The target is a cytidyltransferase-like domain-containing protein from Eubacteriales, and the binder is a nanobody.

Target sequence: MAKKFLGTVILPGMFDPVTTGHMNSLKYLSERSDKVYAVIMTLKSEEQNRWIPSETMKRLIEAAIADEKLDNVSVYIESEGWLAHSIETLGADGVARSFHPTINIEKEVELIQSVIELGIPLHLIPSHLELRSSHIRWLSEEQLMDEFKEQVPASVYRYIQENIG

Starting nanobody: EVQLVESGGGVVQPGGSLRLSCAASGFPVGGNVMYWYRQAAGIERELIASINPKGTTTYVDSVKGRFTISRDNSENTMYLQMNSLRAEDTGLYYCARQLDLEVIWLRDYLYWGQGTLVTVSS

Co-folded model of the target and the binder:
């Protein structure tokens, strides 16, 4: 196939933790893009509230990327919390987002509108219901490790076992 | 559907106590960073306390030692115990939840309840 039609694409998220759903999205984009960035969106004022520190999560996602052999996927930490900064810094041709039909639709529309205002293509990519990162955090804090084992990469599951619970 | 419903506000004398509740539905309180804010008349909302999934709490200096944030994951409810109340604690009290990861660039990254009124007067 000629050069991939998505060009350089970014997938922004908090990734706290990254899930197998996120990894499936990265694989989907990897097959259709020249370059993919998983962009860990964080704010300096909220970094202490991350369940897994952003630098640690970057390493865990990188391990998962290697396990999946996604050689055109990299991880970037956006600590200013502004998508426009990531777009400019990474030379992105578009922003990807997994569509979540069962969450707060009004906030979803606000997100879409904000990306449209940046004047860059927004790619809505396949998704389905899965455990969200906040539910994984809750299950871990309740000592219910088996309930989410298949919902995170092995590197993430091992880190949680060894360092959180 | 995500909802946050505050209750427990009322009128109390200075030095008194109140316990506020924030009943949540549609998401687990224990997996989110949760917040209490207050708003006095004519002033912007002020963060006063937070609790994260690990149970780590923070407080603004003006309420440290007087207010205690807590939660009960089995009831999916967050609480604010307010002791030694002062006139300047009068205001509308909101619980809030950290928004989903994908909206981090929005100015208002919190989801809010409706508020419960606390009046401290003699």
């Amino acid at each position: 196939m000629a050069k991939k039609f998505l060009g350089t694409v970014i997938l922004p998220g908090m990734f706290d933790p990254v899930t197998t759903g996120h990894m499936n999205s990265l694989k989907y984009l990897s097959e259709r893009s020249d370059k993919v960035y998983a962009v860990i969106m964080t704010l300096k004022s909220e970094e202490q509230n991350r369940w897994i520190p952003s630098e640690t999560m970057k390493r865990l996602i990188e391990a998962a990327i290697a396990d999946e052999k996604l050689d055109n996927v990299s991880v970037y930490i956006e600590s200013e919390g502004w998508l426009a900064h990531s777009i400019e810094t990474l030379g992105a041709d578009g922003v990807a987002r997994s569509f979540h039909p069962t969450i707060n639709i009004e906030k979803e529309v606000e997100l879409i509108q904000s990306v449209i205002e940046l004047g860059i293509p927004l790619h809505l990519i396949p998704s389905h219901l899965e455990l969200r990162s906040s539910h994984i955090r809750w299950l871990s804090e309740e000592q219910l490790m088996d309930e989410f084992k298949e919902q995170v990469p092995a590197s993430v599951y091992r880190y949680i076992q060894e360092n959180i619970g | 559907e995500v909802q946050l419903v505050e209750s427990g506000g009322g009128v109390v004398q200075p030095g008194g106590s109140l316990r506020l509740s924030c009943a949540a539905s549609g998401f687990p309180v224990g997996g989110n960073v949760m917040y209490w804010y207050r708003q006095a008349a004519g002033i912007e909302r002020e963060l006063i306390a937070s609790i994260n999934p690990k149970g780590t709490t923070t407080y603004v200096d003006s309420v440290k030692g007087r207010f205690t944030i807590s939660r009960d994951n089995s009831e999916n409810t967050m609480y604010l115990q307010m002791n030694s109340l002062r006139a300047e604690d009068t205001g509308l009290y909101y619980c809030a939840r950290q928004l989903d990861l994908e909206v981090i660039w929005l100015r208002d990254y919190l989801y809010w309840g409706q508020g419960t009124l606390v009046t401290v007067s003699s």

The site on the target is built from helices, loops and a few strand residues. It mixes nonpolar side chains, such as Met41, Leu111 and Trp138, with charged ones, such as Glu46, Lys107, Arg132 and Arg137. Numbering runs sequentially along each chain, not by an antibody scheme. All structures and changes in binding here come from computation, not experiment.

## Variant 1

Q: The nanobody's Tyr109 hydrogen-bonds to and rests against target Glu46, while its Tyr111 grazes target Asn104. What follows from changing Tyr109 to Glu and Tyr111 to Gly?

A: Predicted binding is weaker, so the start remains the parent sequence, the best design so far. No reliable pose emerges. A carboxylate near Glu46 might be repelled, but the two substitutions cannot be judged separately.

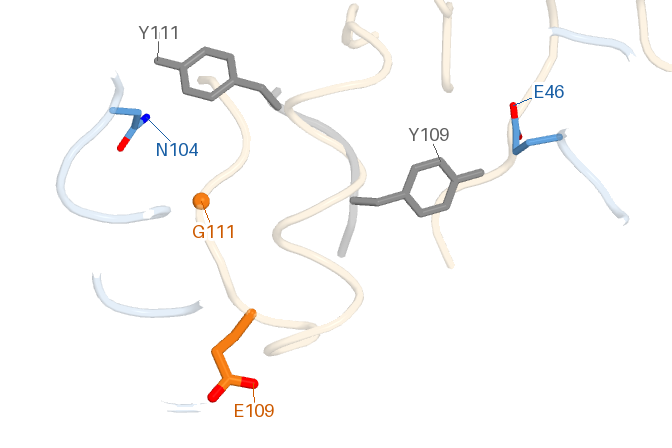
Tyr109 to Glu and Tyr111 to Gly, overlaid on the parent's pose, with old side chains gray, new ones orange, and target Glu46 and Asn104 blue. The close-ups each come from a single predicted structure, whose polar contacts are dashed; the text goes by what most predictions agree on, which may be fewer bonds.

## Variant 2

Q: Binder Asn52 brushes target Gln48 and Asn49. Binder Trp105 lies against target Trp82, Leu83, Leu111, Ser114 and Val115, hydrogen-bonding to the serine. What if we change Asn52 to Ile and Trp105 to Ile?

A: The pair is predicted to be deleterious, and the binder cannot be placed with confidence. Isoleucine lacks the indole's breadth and hydrogen-bond donor, which may account for part of the loss.

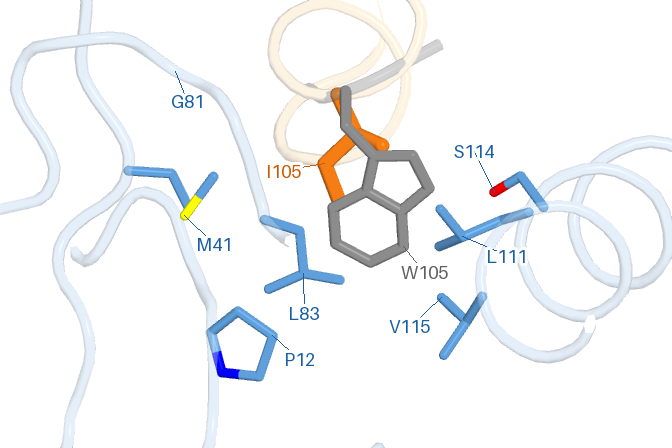
Trp105 to Ile, with target residues including Leu83, Leu111, Ser114 and Val115.

## Variant 3

Q: In the binder's CDR3, Asp100 forms a salt bridge with target Arg132, while Leu106 and Asp108 skim target Ser114 and Lys107, respectively. How do Asp100 to Asn, Leu106 to Ile and Asp108 to Ser fare?

A: The modelled interaction gets weaker, with no dependable pose. Removing negative charges near basic target residues is a plausible cause.

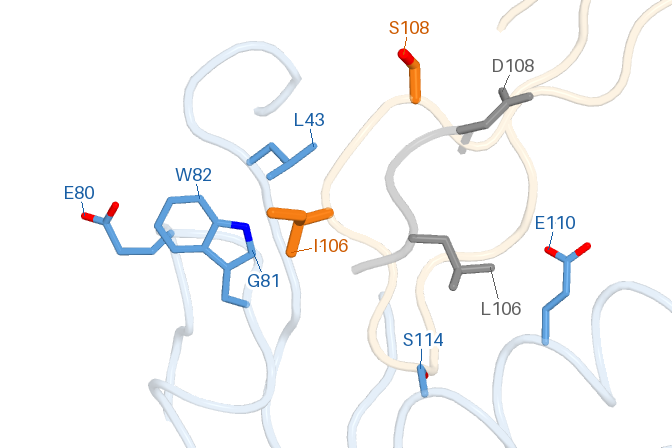
Leu106 to Ile and Asp108 to Ser, overlaid on the parent's pose, with target Trp82, Glu110 and Ser114.

## Variant 4

Q: Binder Leu101 makes only glancing contact with target Met14. What does Leu101 to Asp do?

A: Predicted binding is stronger, and this variant becomes the parent sequence. Asp101 hydrogen-bonds to the target's Met14 backbone and to its His22, although binder Leu99 stops packing against target Lys107. The carboxylate probably uses polar partners that leucine cannot.

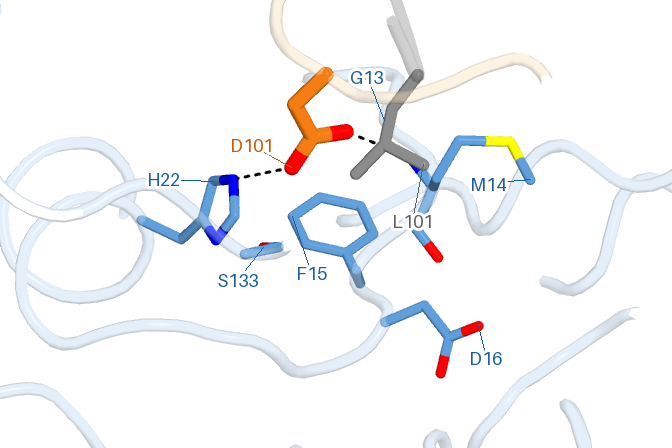
Leu101 to Asp, with target Met14, Asp16, His22 and Ser133.

## Variant 5

Q: The backbone of binder Gly31 hydrogen-bonds to target Arg137. Binder Leu99 now grazes target Met14, and binder Tyr109 rests on target Leu43. What comes of Gly31 to Tyr, Leu99 to Val and Tyr109 to Trp?

A: The variant is far inferior by the score and has no trustworthy pose. A ring in place of glycine could disturb the backbone bond, though the other substitutions may contribute.

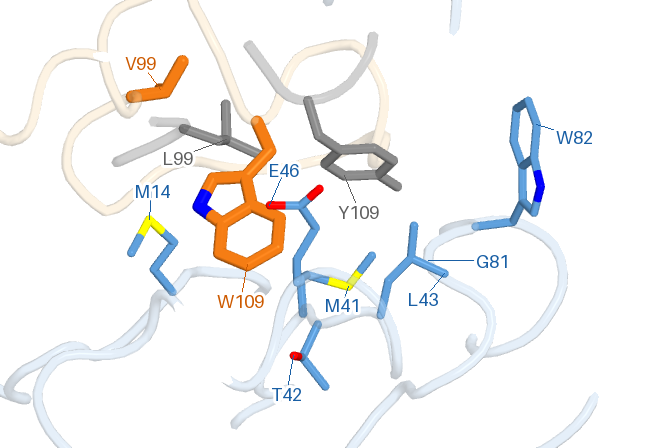
Tyr109 to Trp and Leu99 to Val, with target Met14, Leu43 and Glu46.

## Variant 6

Q: Binder Tyr35 lightly touches target Glu46 and Asn49, and binder Ile104 sits against target Leu111. Where do Tyr35 to Thr and Ile104 to Met lead?

A: Predicted binding is much weaker. The complex is too uncertain to read, and the parent's modest contacts at these positions do not explain so large a drop.

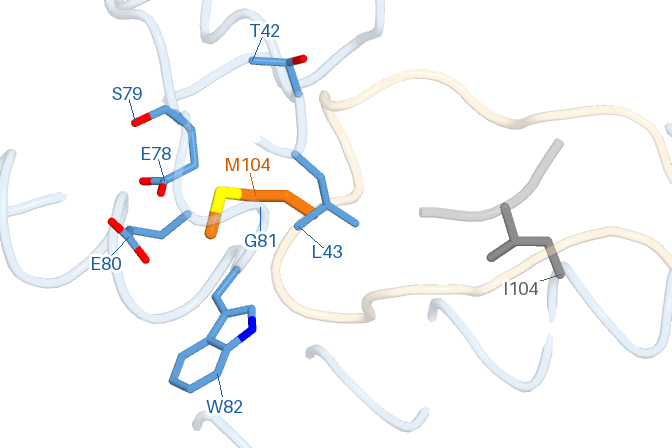
Ile104 to Met, overlaid on the parent's pose, with target Leu43, Glu80 and Trp82.

## Variant 7

Q: Binder Gly31 bonds through its backbone to target Arg137, and binder Trp105 now nestles against target Pro12, Met41 and Leu111. What happens with Gly31 to Leu and Trp105 to Gly?

A: The combination is predicted to be strongly deleterious, and no convincing pose is found. Stripping the indole from a nonpolar patch and crowding position 31 could each be costly.

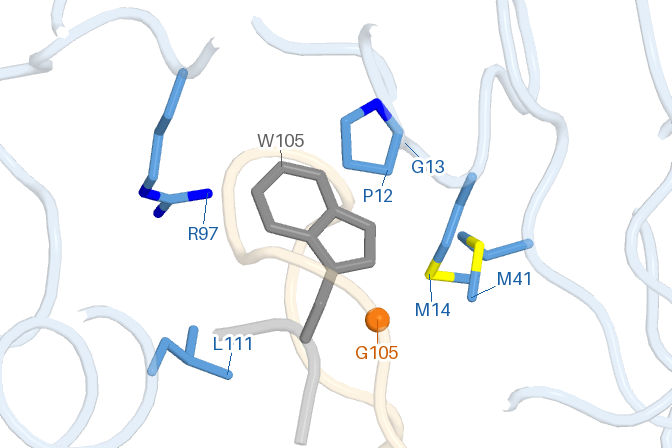
Trp105 to Gly, with target Pro12, Met41 and Leu111.

## Variant 8

Q: Binder Gly26 has no persistent target contact, while binder Ile104 leans on target Leu111. What is the effect of Gly26 to Ser and Ile104 to Val?

A: The modelled interaction gets stronger, and both substitutions join the parent sequence. Val104 settles against target Gly13 and Met41, while Ser26 just reaches target Ile103 and His135. The smaller branched side chain may fit better beside these strand residues, but its share is not isolated.

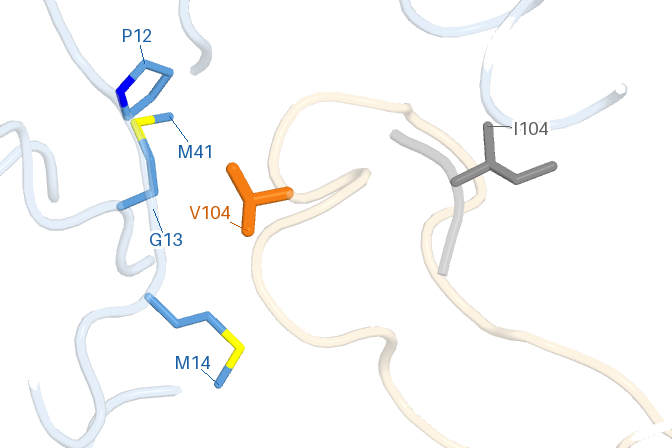
Ile104 to Val, with the old binder overlaid on the new pose, beside target Pro12, Gly13, Met14 and Met41.

## Variant 9

Q: Binder Gly30 skims target Trp138. Binder Asp100 now hydrogen-bonds to target Ser134 and forms a salt bridge with target Arg137, while binder Asp101 bonds to target Met14 and His22. What about Gly30 to Phe, Asp100 to Glu and Asp101 to His?

A: Predicted binding is far weaker, and the pose is unresolved. Altering both aspartates may disrupt a closely spaced polar network, and the added phenyl ring may also interfere.

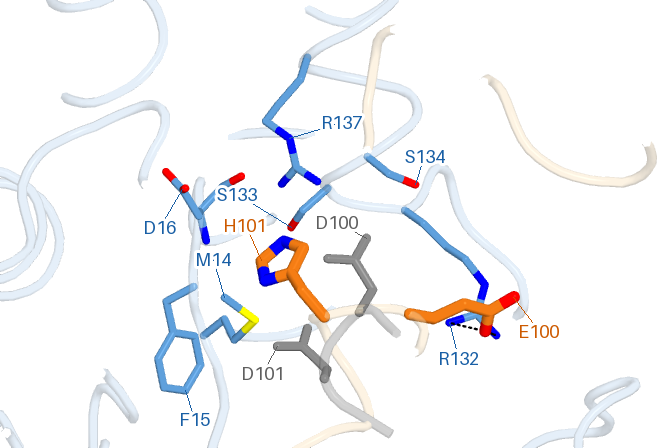
Asp101 to His and Asp100 to Glu, with target Met14, Ser134 and Arg137.

## Variant 10

Q: Binder Asn32 brushes target Ser134 and Arg137, binder Leu99 grazes target Met14, and binder Val103 has no steady partner. How do Asn32 to Tyr, Leu99 to Pro and Val103 to Tyr turn out?

A: The set is predicted to be beneficial, and all three enter the parent sequence. Tyr32 rests on and hydrogen-bonds to target Ser134. Tyr103 lies along target Lys107, Glu108 and Leu111, hydrogen-bonding to Glu108 and the target's Asn104 backbone. Pro99 makes no lasting contact. Elsewhere, binder Ser50 and Asn52 gain bonds to target Asn49, while a few other contacts lapse. The tyrosines probably help by combining packing with hydrogen bonding, and proline may stiffen the loop, but none can be credited alone.

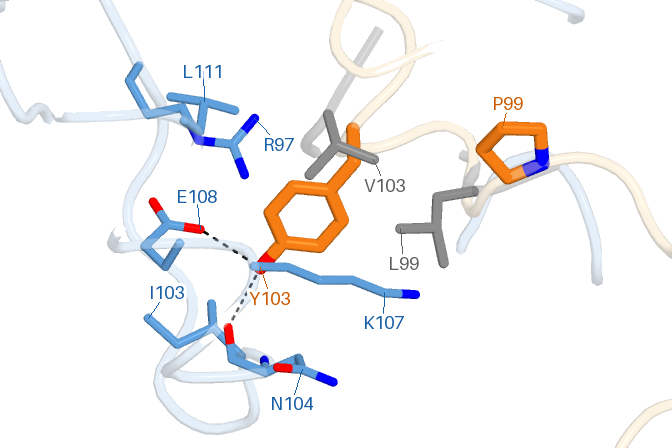
Val103 to Tyr and Leu99 to Pro, with target Asn104, Lys107, Glu108 and Leu111.

## Variant 11

Q: Binder Asp101 now touches target Met14 and forms a salt bridge with target Arg137. Binder Tyr109 rests on target Lys107, and binder Thr57 has no stable contact. What results from Thr57 to Ile, Asp101 to Glu and Tyr109 to Phe?

A: The modelled interaction gets much weaker. Glu101 keeps Met14 and bonds to the backbone of target Ser133, but the salt bridge is gone. Phe109 contacts target Lys107 and Glu110, Ile57 finds no partner, and binder Trp105 gains packing but loses its bond to target Ser114. The longer acid may misplace its charge, though these mixed changes do not fully explain the size of the loss.

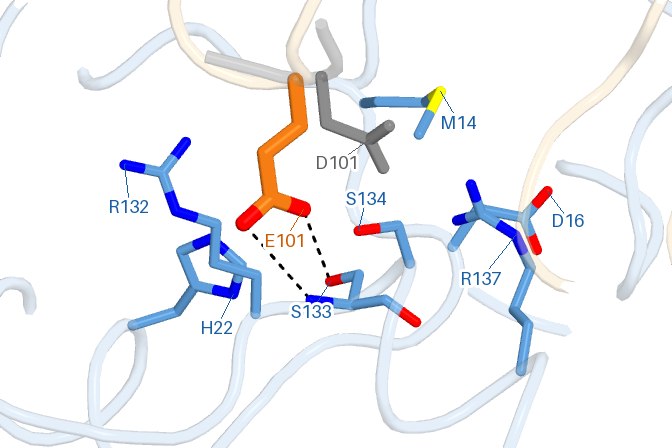
Asp101 to Glu, with target Met14, Ser133 and Arg137.

## Variant 12

Q: Binder Ser50 hydrogen-bonds to target Asn49, and binder Asp100 now pairs with the charge of target Lys107. What should we expect from Ser50 to Tyr and Asp100 to Met?

A: This variant is markedly inferior by the score, without a credible pose. Tyrosine may be too bulky beside Asn49, and methionine cannot form a salt bridge.

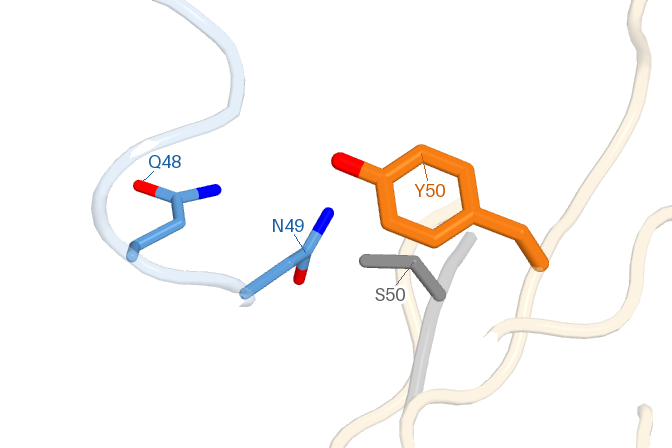
Ser50 to Tyr, with target Gln48 and Asn49.

## Variant 13

Q: Binder Gly31 bonds to target Arg137, and binder Pro53 sits on target Trp51. Binder Tyr103 bonds to target Asn104 and Glu108 while lying against Lys107 and Leu111. What do Gly31 to Ser, Pro53 to Ile and Tyr103 to Leu bring?

A: Predicted binding is much weaker. Ser31 meets target Trp138, Ile53 meets target Trp51 and Arg137, and Leu103 meets target Ile103, Lys107 and Leu111. However, the hydrogen bonds from binder positions 31, 50, 52 and 103 disappear, as does the Asp100 salt bridge. Packing apparently cannot replace these polar links.

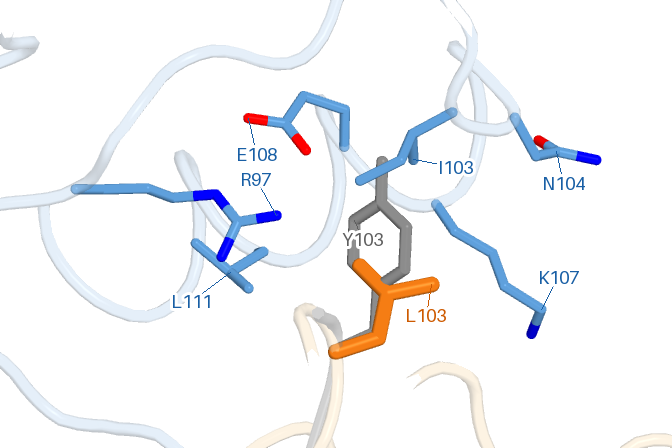
Tyr103 to Leu, with target Ile103, Lys107, Glu108 and Leu111.

## Variant 14

Q: Binder Pro28 lies against target Trp138, and binder Tyr103 has the contacts just described. How does Pro28 to Thr with Tyr103 to Leu compare with the parent sequence?

A: It is predicted to be deleterious. Thr28 retains Trp138, and Leu103 retains target Lys107 and Leu111, but the tyrosine's hydrogen bonds and the binder's Asp100 salt bridge are again missing. The repetition suggests that position 103 needs more than nonpolar bulk, although leucine is never tested alone.

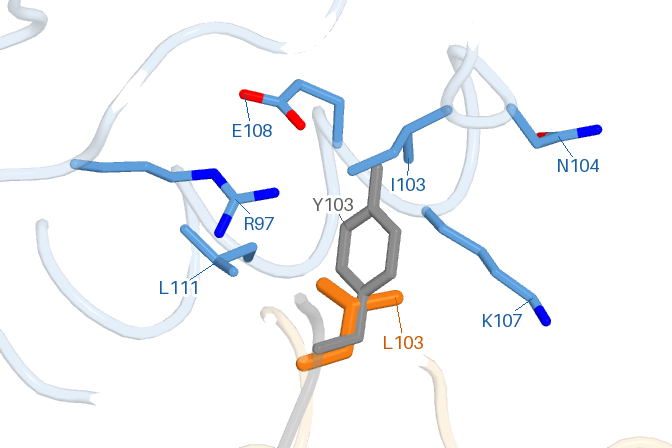
Tyr103 to Leu, with target Asn104, Lys107, Glu108 and Leu111.

## Variant 15

Q: Binder Pro28 contacts target Trp138, binder Thr56 grazes target Gln48, and binder Asp100 bridges to target Lys107. What follows Pro28 to Arg, Thr56 to Val and Asp100 to Glu?

A: The set is predicted to be about neutral, and the parent sequence stays. Arg28 still rests on Trp138, Val56 has no steady contact, and Glu100 forms a salt bridge with target Arg132. Binder Glu102 loses its packing there, and binder Trp105 its bond to target Ser114. One salt bridge may roughly compensate for the other.

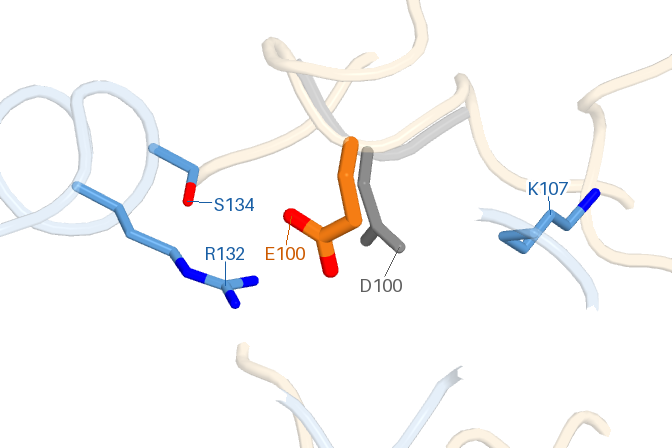
Asp100 to Glu, with target Lys107, Arg132 and Ser134.

## Variant 16

Q: Binder Gly31 makes its backbone bond to target Arg137, and binder Tyr32 rests on and bonds to target Ser134. What happens with Gly31 to Gln and Tyr32 to Asp?

A: The modelled interaction gets far weaker, leaving no reliable pose. Adding a side chain at 31 while removing the ring at 32 may unseat CDR1 from the target helix.

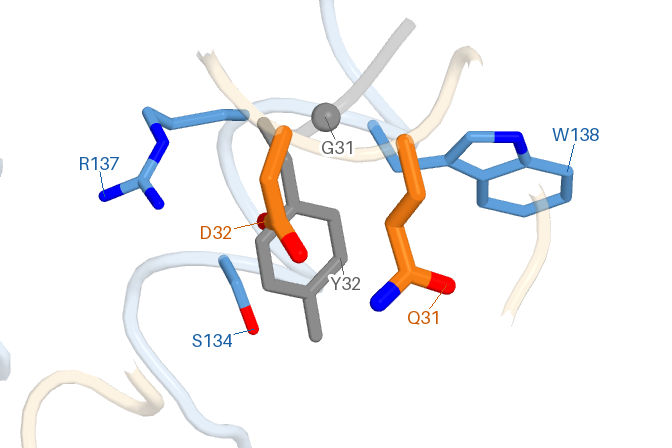
Tyr32 to Asp and Gly31 to Gln, with target Ser134, Arg137 and Trp138.

## What the predictions favor

The best design is variant 10: EVQLVESGGGVVQPGGSLRLSCAASSFPVGGYVMYWYRQAAGIERELIASINPKGTTTYVDSVKGRFTISRDNSENTMYLQMNSLRAEDTGLYYCARQPDDEYVWLRDYLYWGQGTLVTVSS

It carries Gly26 to Ser, Asn32 to Tyr, Leu99 to Pro, Leu101 to Asp, Val103 to Tyr and Ile104 to Val. Its predicted binding is far stronger than that of the start, and its interface is modelled with moderate confidence.

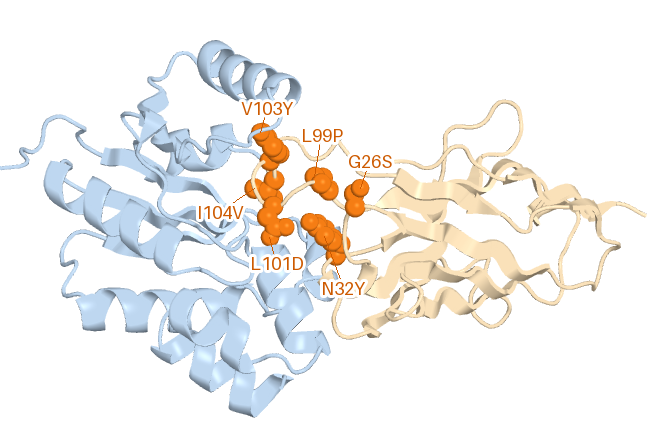
The whole final complex, with the target pale blue, the binder pale orange and side chains that differ from the start as orange spheres.

The predictions favor a CDR3 with an acidic stretch followed by aromatic and nonpolar residues. Acids at binder positions 100, 101 and 102 meet target Lys107, Arg137 and Arg132, respectively. Aspartate at 101 has the cleanest support, as the only substitution tested alone, while glutamate at 100 appears tolerable in one combination. Next come a tyrosine at 103 that both packs and hydrogen-bonds, a compact valine at 104 against target Gly13, Met14 and Met41, and a tryptophan at 105 against target Pro12, Leu83 and Leu111.

In the other loops, the favored binder has Gly31 and Tyr32 beside target Arg137 and Ser134, and small polar residues at 50 and 52 for target Asn49. Binder position 28 seems more permissive.

The predictions discourage adding a side chain at binder position 31, removing the charge at 100, or replacing Asp101, Tyr103, Trp105 or Tyr109. Each of these warnings is an inference from variants with several substitutions.